The binder covered a helical surface on an HPt domain-containing protein from Dyadobacter. At one end of this surface, methionine, leucine, phenylalanine and isoleucine side chains formed a hydrophobic patch beside an arginine. The middle was largely polar, with a tyrosine and a histidine among serines, threonines and glutamines, and the far end was acidic.

The target sequence, which may be one domain of the protein: MIDLSLLKNLMSGDEKLVARFILIFKTQVPAQVRQLPGLCENQEWEELSTSFHSLKTQFSYLGITEFAEQMREMEENVDNGDTSSIAAGISQFIKAFDQFMQAEFPENSL

The starting design, an 89-residue minibinder: KSARYLMAERIAKYSKSATAKGFAKEALANYELLEKAQAELAREEAGPTRNSPEGKAIIRAIKDRIRYYKTKIMIKETLAFSIERELNQ

Structure prediction before any mutation:
Amino acid sequence: MIDLSLLKNLMSGDEKLVARFILIFKTQVPAQVRQLPGLCENQEWEELSTSFHSLKTQFSYLGITEFAEQMREMEENVDNGDTSSIAAGISQFIKAFDQFMQAEFPENSL
Amino acid sequence: KSARYLMAERIAKYSKSATAKGFAKEALANYELLEKAQAELAREEAGPTRNSPEGKAIIRAIKDRIRYYKTKIMIKETLAFSIERELNQ
Repeated sequence: MIDLSLLKNLMSGDEKLVARFILIFKTQVPAQVRQLPGLCENQEWEELSTSFHSLKTQFSYLGITEFAEQMREMEENVDNGDTSSIAAGISQFIKAFDQFMQAEFPENSL
Repeated sequence: KSARYLMAERIAKYSKSATAKGFAKEALANYELLEKAQAELAREEAGPTRNSPEGKAIIRAIKDRIRYYKTKIMIKETLAFSIERELNQ
């Protein structure tokens, strides 16, 4: 469920900027998500952690707290060297993310 | 200097949009903070206490700041680029 309260406050109530961020989210975040498996497979842990942090922030801005928490947890695990479950976590996340995007932004599924 | 950095510089200097200039300037400020944090990280990771609990905590804090700056850069420059792209249509 998307909640725009935080994003609206961040943009000082500017609905045009809110809409612009959502447009960016709809194109940029899926591309970032698609790169996660490769970063993990290639053991690019610094870039993977940065991507988790970036995604966490963007999900938080849209109030998608479940995905933001998943990103935060995986970021923390990678940073602590606990990488054994990251590939499975990414796979589970992508499945949920794809279902979410289809439900909330069905035009992108085309 | 990356292509995204150079684009942010161009927007900050020449854009007709005060909003785009503001976002670009925020991105540039964070590029500067990022460069300094990366230099700090290099010094600490080469330092004599890098494997101590205290040194590891310092390195972790610097890495957290680096990720924060990178995320701020990405968000702010993307907003600036989006506004500028619309103005040029």

All structures described here were computed, and every gain, loss or lack of change in binding is likewise an estimate rather than a measurement.

The starting binder laid its third helix along the site. Binder K63 and R67 formed salt bridges at the acidic end, T71 and I75 covered the middle, and T78, L79, S82, I83 and E86 gathered around target R20 and I24. From the binder's second helix, T19 and F23 rested against target L17. Each mutant was made from, and compared with, the best design up to that point, called the baseline.

F23V/L79R was predicted to impair binding. In the baseline, binder F23 lay against target L17, and binder L79 against target R20 and I24. The mutant could not be placed reliably on the target, so its contacts were unknown. An arginine at position 79 would bring positive charge next to target R20 and into a hydrophobic patch, a plausible cost, although the smaller side chain at 23 may also have contributed.

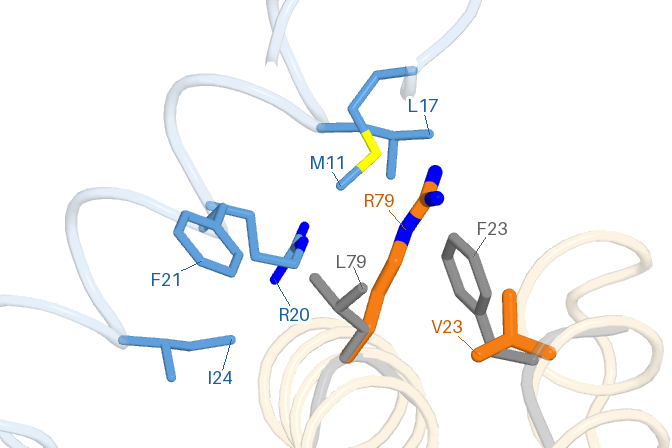
L79R and F23V, laid onto the earlier design's pose near target M11, L17, R20, F21 and I24, with old side chains in gray, new ones in orange and target residues in blue. Here and below, any dashes link polar atoms that lie close in one sampled model; the text counts only contacts that most of the models share.

T78N was predicted to improve binding greatly and became the baseline. Asparagine sat against target I24, as threonine had, while elsewhere binder T71 lost its contact with target H53. These contacts did not explain so large a gain. Removing a β-branched side chain may have let the third helix settle differently against the target.

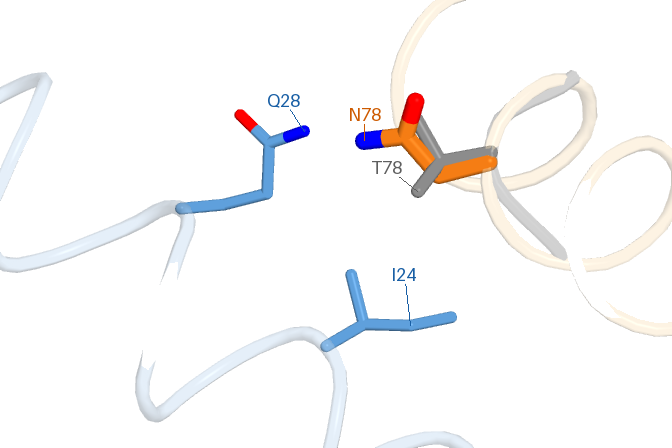
T78N beside target I24 and Q28.

M74S, in the middle of the third helix, impaired predicted binding and was dropped. The methionine had only grazed target Q32, S54 and Q58. Serine made no lasting contact, and neighbouring binder I75 came away from target Y61. Serine's small size and modest helix propensity may have left this stretch less well supported.

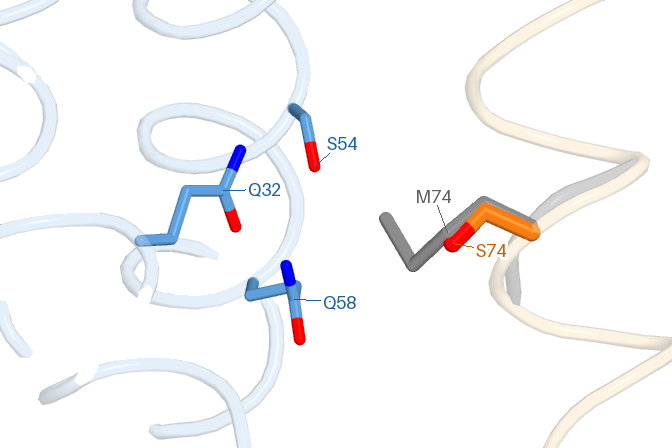
M74S with target Q32, S54 and Q58.

For M74Y/I83D, the prediction was a large impairment of binding. No dependable complex emerged to show what replaced the light contacts of binder M74 or the packing of binder I83 against target R20. A rigid aromatic ring might fit poorly among the polar residues facing position 74. Aspartate, despite its complementary charge, would offer little surface to the aliphatic stem of target R20. Either mutation could have been responsible.

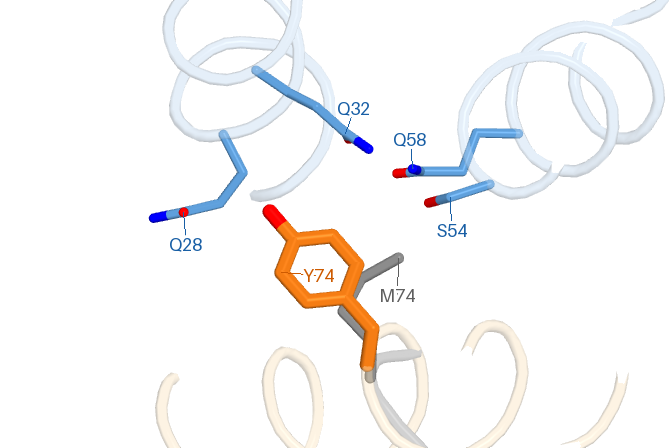
M74Y among target Q28, Q32, S54 and Q58.

N78F/L79T was predicted to impair binding severely. In the baseline, binder N78 touched target I24, and binder L79 nestled among target M11, R20, F21 and I24. The mutant's binding position was uncertain. Threonine would probably fill that hydrophobic patch poorly, and phenylalanine might crowd the adjacent surface, but the two effects were not separated.

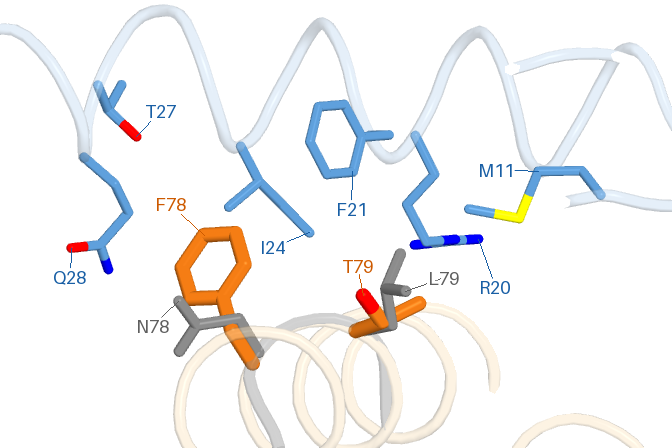
N78F and L79T, superimposed on the earlier design's pose, with target M11, R20, F21, I24, T27 and Q28.

F23L/E86D left predicted binding about the same, and the baseline stayed. Leucine at binder position 23 only brushed target L17, where phenylalanine had made fuller contact. Aspartate at 86 kept the salt bridge to target R20 despite being a methylene shorter. Binder R67 also lost a hydrogen bond to target S49, with no evident net cost.

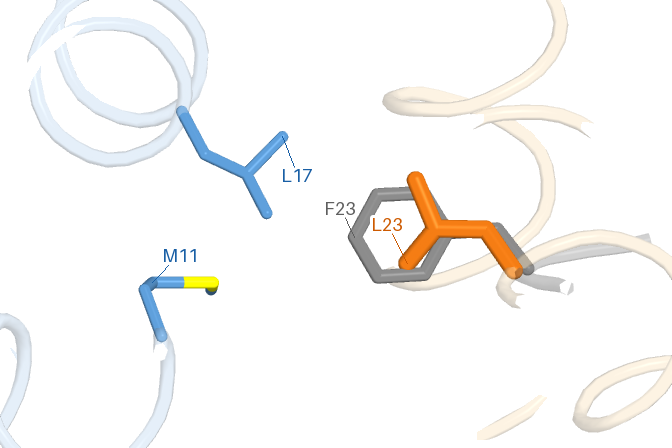
F23L next to target M11 and L17.

With I75V/S82N, binding was predicted to be much impaired. Binder I75 had rested on target Q58 and Y61, while binder S82 had hydrogen-bonded to target R20 and fitted closely against both it and target I24. The mutant gave no trustworthy arrangement. Valine may have been too short to preserve the central packing, or asparagine too large for the space that serine occupied.

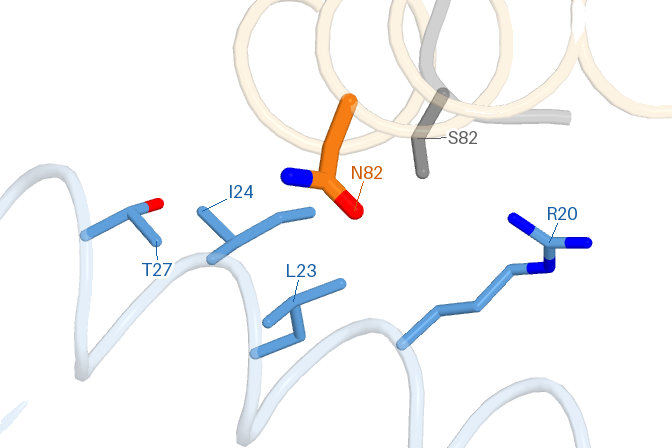
S82N near target R20, L23, I24 and T27.

R60L/K72Q improved predicted binding, and both mutations were carried forward. Binder R60 had hydrogen-bonded to target N80, whereas leucine lightly touched target D79. At binder position 72, a lysine with no stable partner gave way to a glutamine that just reached target Y61. Binder D64 also no longer sat close to target D79, though binder R67 lost its hydrogen bond to target S49. Less repulsion between the aspartates could have helped, but neither mutation could be credited alone.

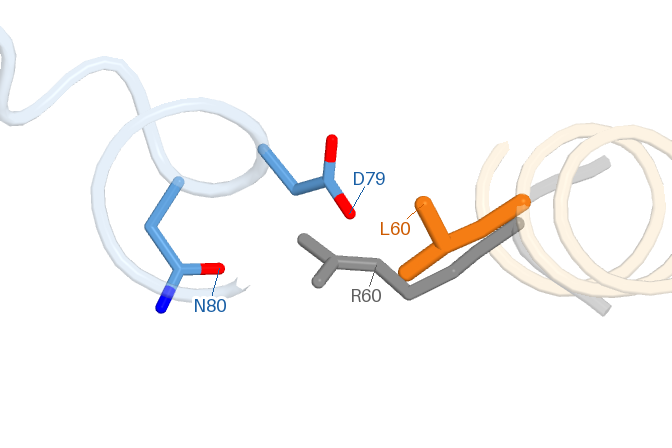
R60L beside target D79 and N80.

F23S/N78F was predicted to impair binding heavily. The baseline's F23 and N78 had met target L17 and I24, respectively, and the mutant could not be positioned with confidence. Both mutants containing N78F thus fared very poorly, suggesting that a bulky ring did not suit position 78. Each carried a second mutation, however, and here serine would also have removed hydrophobic cover from target L17.

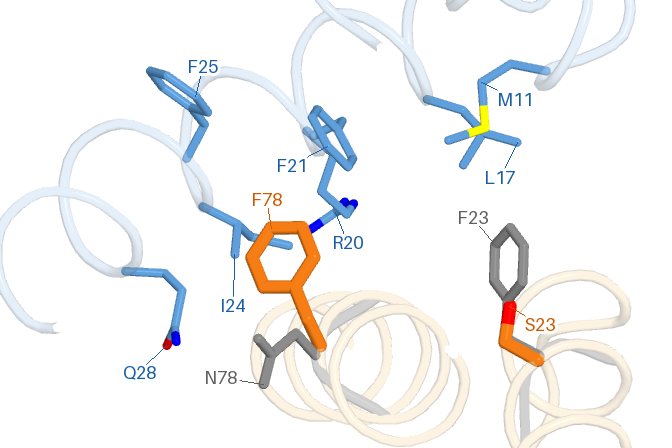
N78F and F23S, laid onto the earlier design's pose, with target M11, L17, R20, F21, I24, F25 and Q28.

F23V/Q72V brought a large predicted impairment of binding. Binder V23 still lay against target L17, and binder V72 still skimmed target Y61. The differences appeared elsewhere: binder M74 lost its packing with target Q58, and binder L79 with target I24, while binder D64 and Y68 gained hydrogen bonds to target H53 and Y61, respectively. Valine is β-branched and a relatively poor helix former, so one or both substitutions may have shifted the interface, trading useful packing for less valuable polar contacts.

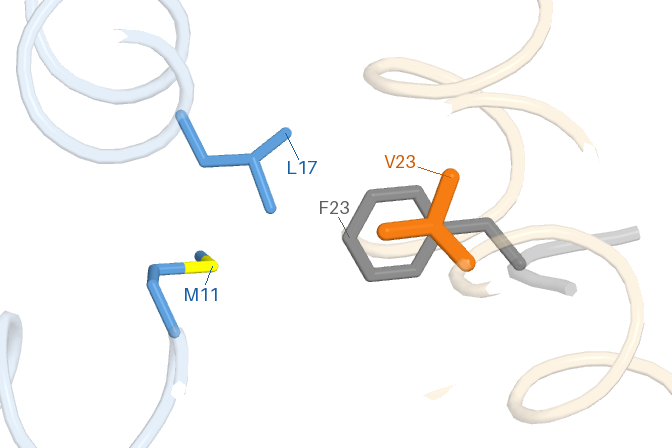
F23V with target M11 and L17.

Y68G/E86D was predicted to improve binding and became the new baseline. Glycine at binder position 68 remained in marginal contact with target H53, as tyrosine had been, and binder D86 preserved the salt bridge to target R20. Binder L60 now sat more firmly against target D79. Since E86D had been neutral alongside F23L, removing the tyrosine's bulk may have allowed a closer fit, despite glycine's usual cost in a helix. Neither mutation was tested alone.

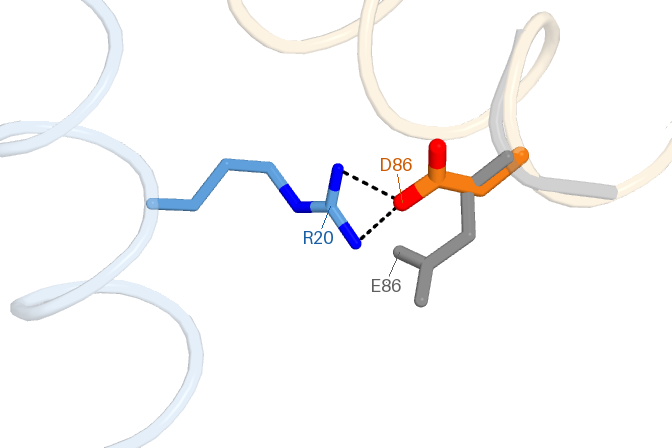
E86D beside target R20.

A24V/A29I made no appreciable difference to predicted binding and was not kept. Both positions lay in the binder's second helix, and neither engaged the target consistently before or after mutation. The added hydrophobic bulk apparently had no target surface to cover.

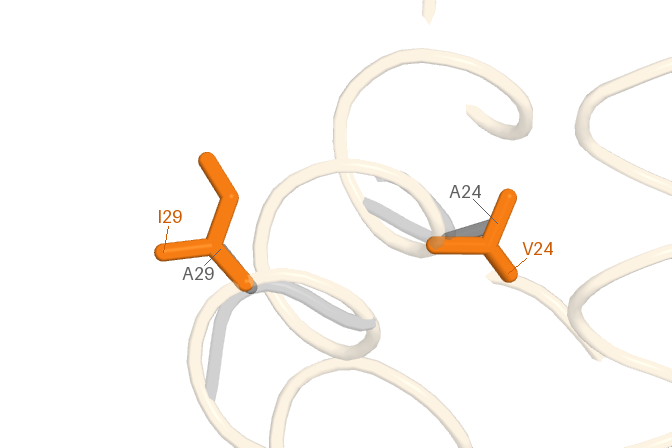
A24V and A29I, with no target residue close enough to be drawn.

R67S/T71Q was predicted to impair binding sharply. Binder R67 had formed salt bridges with target E46, E75 and D79 while lying across target S49, T50 and H53, and binder T71 had fitted against target S54 and T57. No reliable complex was obtained for the mutant. Serine could supply neither the charge nor the reach of arginine, a likely source of the loss, though the longer glutamine at 71 might also have disturbed a close fit.

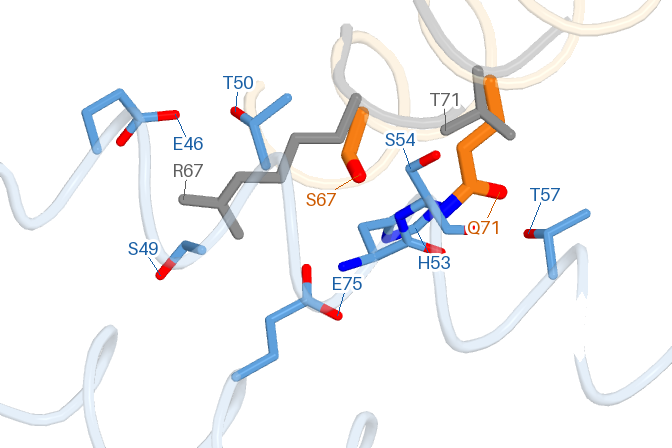
R67S and T71Q, superimposed on the earlier design's pose, with target E46, S49, T50, H53, S54, T57 and E75.

After D64E/N88M, predicted binding was essentially unchanged, and the baseline stood. Binder D64 had been near target E75, and the longer glutamate was near target D79 instead, so the pairing of like charges persisted. Binder position 88, late in the third helix, had no regular target partner as either asparagine or methionine.

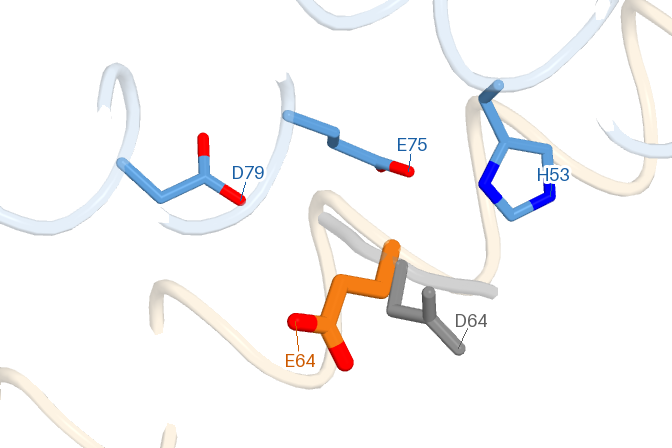
D64E near target H53, E75 and D79.

Q89A was predicted to be neutral for binding and was not adopted. This residue formed the binder's C-terminus, beyond the third helix. Neither glutamine nor alanine held a contact with the target, consistent with the lack of effect.

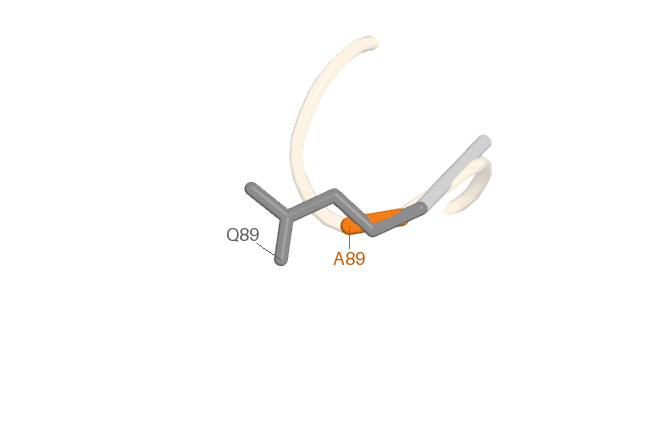
Q89A, with no target residue near enough to be shown.

F23L/K63R had little effect on predicted binding, leaving the baseline in place. Arginine at binder position 63 maintained the salt bridge that lysine had made with target E46, suggesting that either positive side chain could serve. Binder L23 again made only slight contact with target L17, which now also met binder L79.

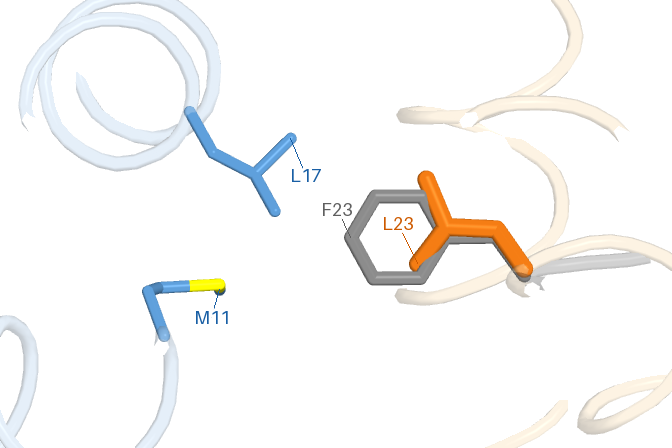
F23L alongside target M11 and L17.

L60R/K63E was predicted to impair binding. The restored binder R60 lay against target D79, as leucine had, and added hydrogen bonds to that residue's backbone and to target N80. Binder R67 also regained its hydrogen bond to target S49. Glutamate at binder position 63, however, lost the salt bridge to target E46 and found no other partner. Reversing a charge beside the acidic patch plausibly outweighed the new hydrogen bonds, although undoing R60L may have had its own cost.

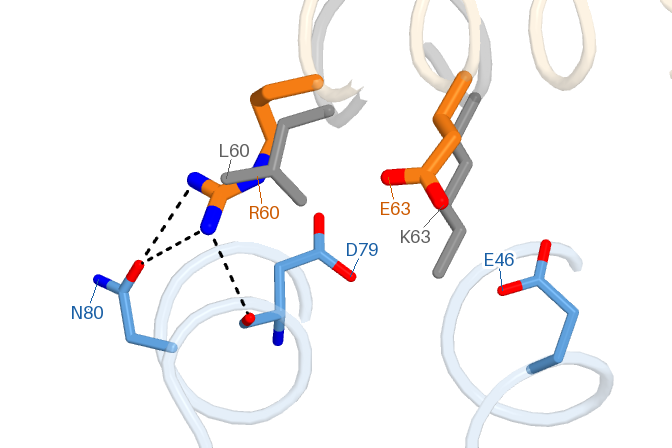
L60R and K63E with target E46, D79 and N80.

With F23Q/M74T, predicted binding stayed roughly level, and neither mutation was retained. Glutamine at binder position 23 kept the packing against target L17, so an aromatic ring appeared unnecessary there. Threonine at 74 gave up methionine's contacts with target Q28 and Q58, and binder I75 separated from target Y61. Similar losses had accompanied the impairment with M74S, so they could not by themselves explain that result. A new contact between binder L79 and target L17 may have compensated here, but the baseline also differed.

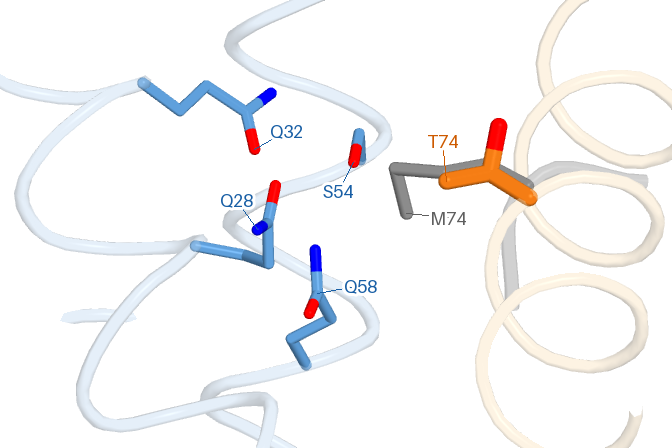
M74T among target Q28, Q32, S54 and Q58.

The best design overall was R60L/Y68G/K72Q/T78N/E86D, a combination predicted to improve binding greatly over the start. Its interface was modelled with confidence and included a hydrogen bond from binder Q72 to target Y61.

Its sequence: KSARYLMAERIAKYSKSATAKGFAKEALANYELLEKAQAELAREEAGPTRNSPEGKAIILAIKDRIRGYKTQIMIKENLAFSIERDLNQ

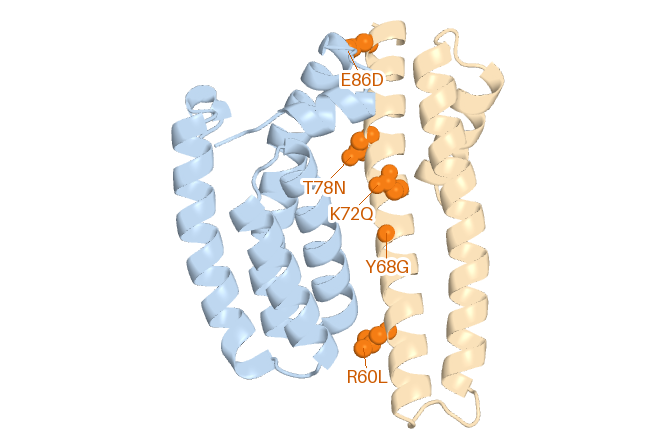
The whole final complex, with the target in pale blue, the binder in pale orange and the side chains that differ from the start as orange spheres.

Taken together, the predictions favored a long helix matched to each part of the site. At the acidic end, they favored positive charge: arginine at binder position 67 reaching target E46, E75 and D79, and lysine or arginine at 63 facing target E46. Across the middle, the best design kept a compact T71 against target S54 and T57, and a hydrophobic I75 against target F21, Q58 and Y61. At the other end, binder L79 filled the hydrophobic patch, while a small hydrogen-bonding S82, a hydrophobic I83 and either acid at 86 surrounded target R20. Asparagine at binder position 78 was the only gain traced to a single mutation; L60 with Q72, and G68 with D86, were favored as pairs. Binder position 23 accepted phenylalanine, leucine or glutamine beside target L17.

The predictions disfavored serine at binder position 74. On the less certain evidence of paired mutations, they also argued against removing the positive charge at 63 or 67, placing aromatic rings at 74 or 78, putting polar or charged residues at 79 or 83, enlarging 71 or 82, shortening 75, and using valine at 72 or valine or serine at 23. Extra hydrogen bonds did not rescue mutants that had given up hydrophobic packing or a salt bridge.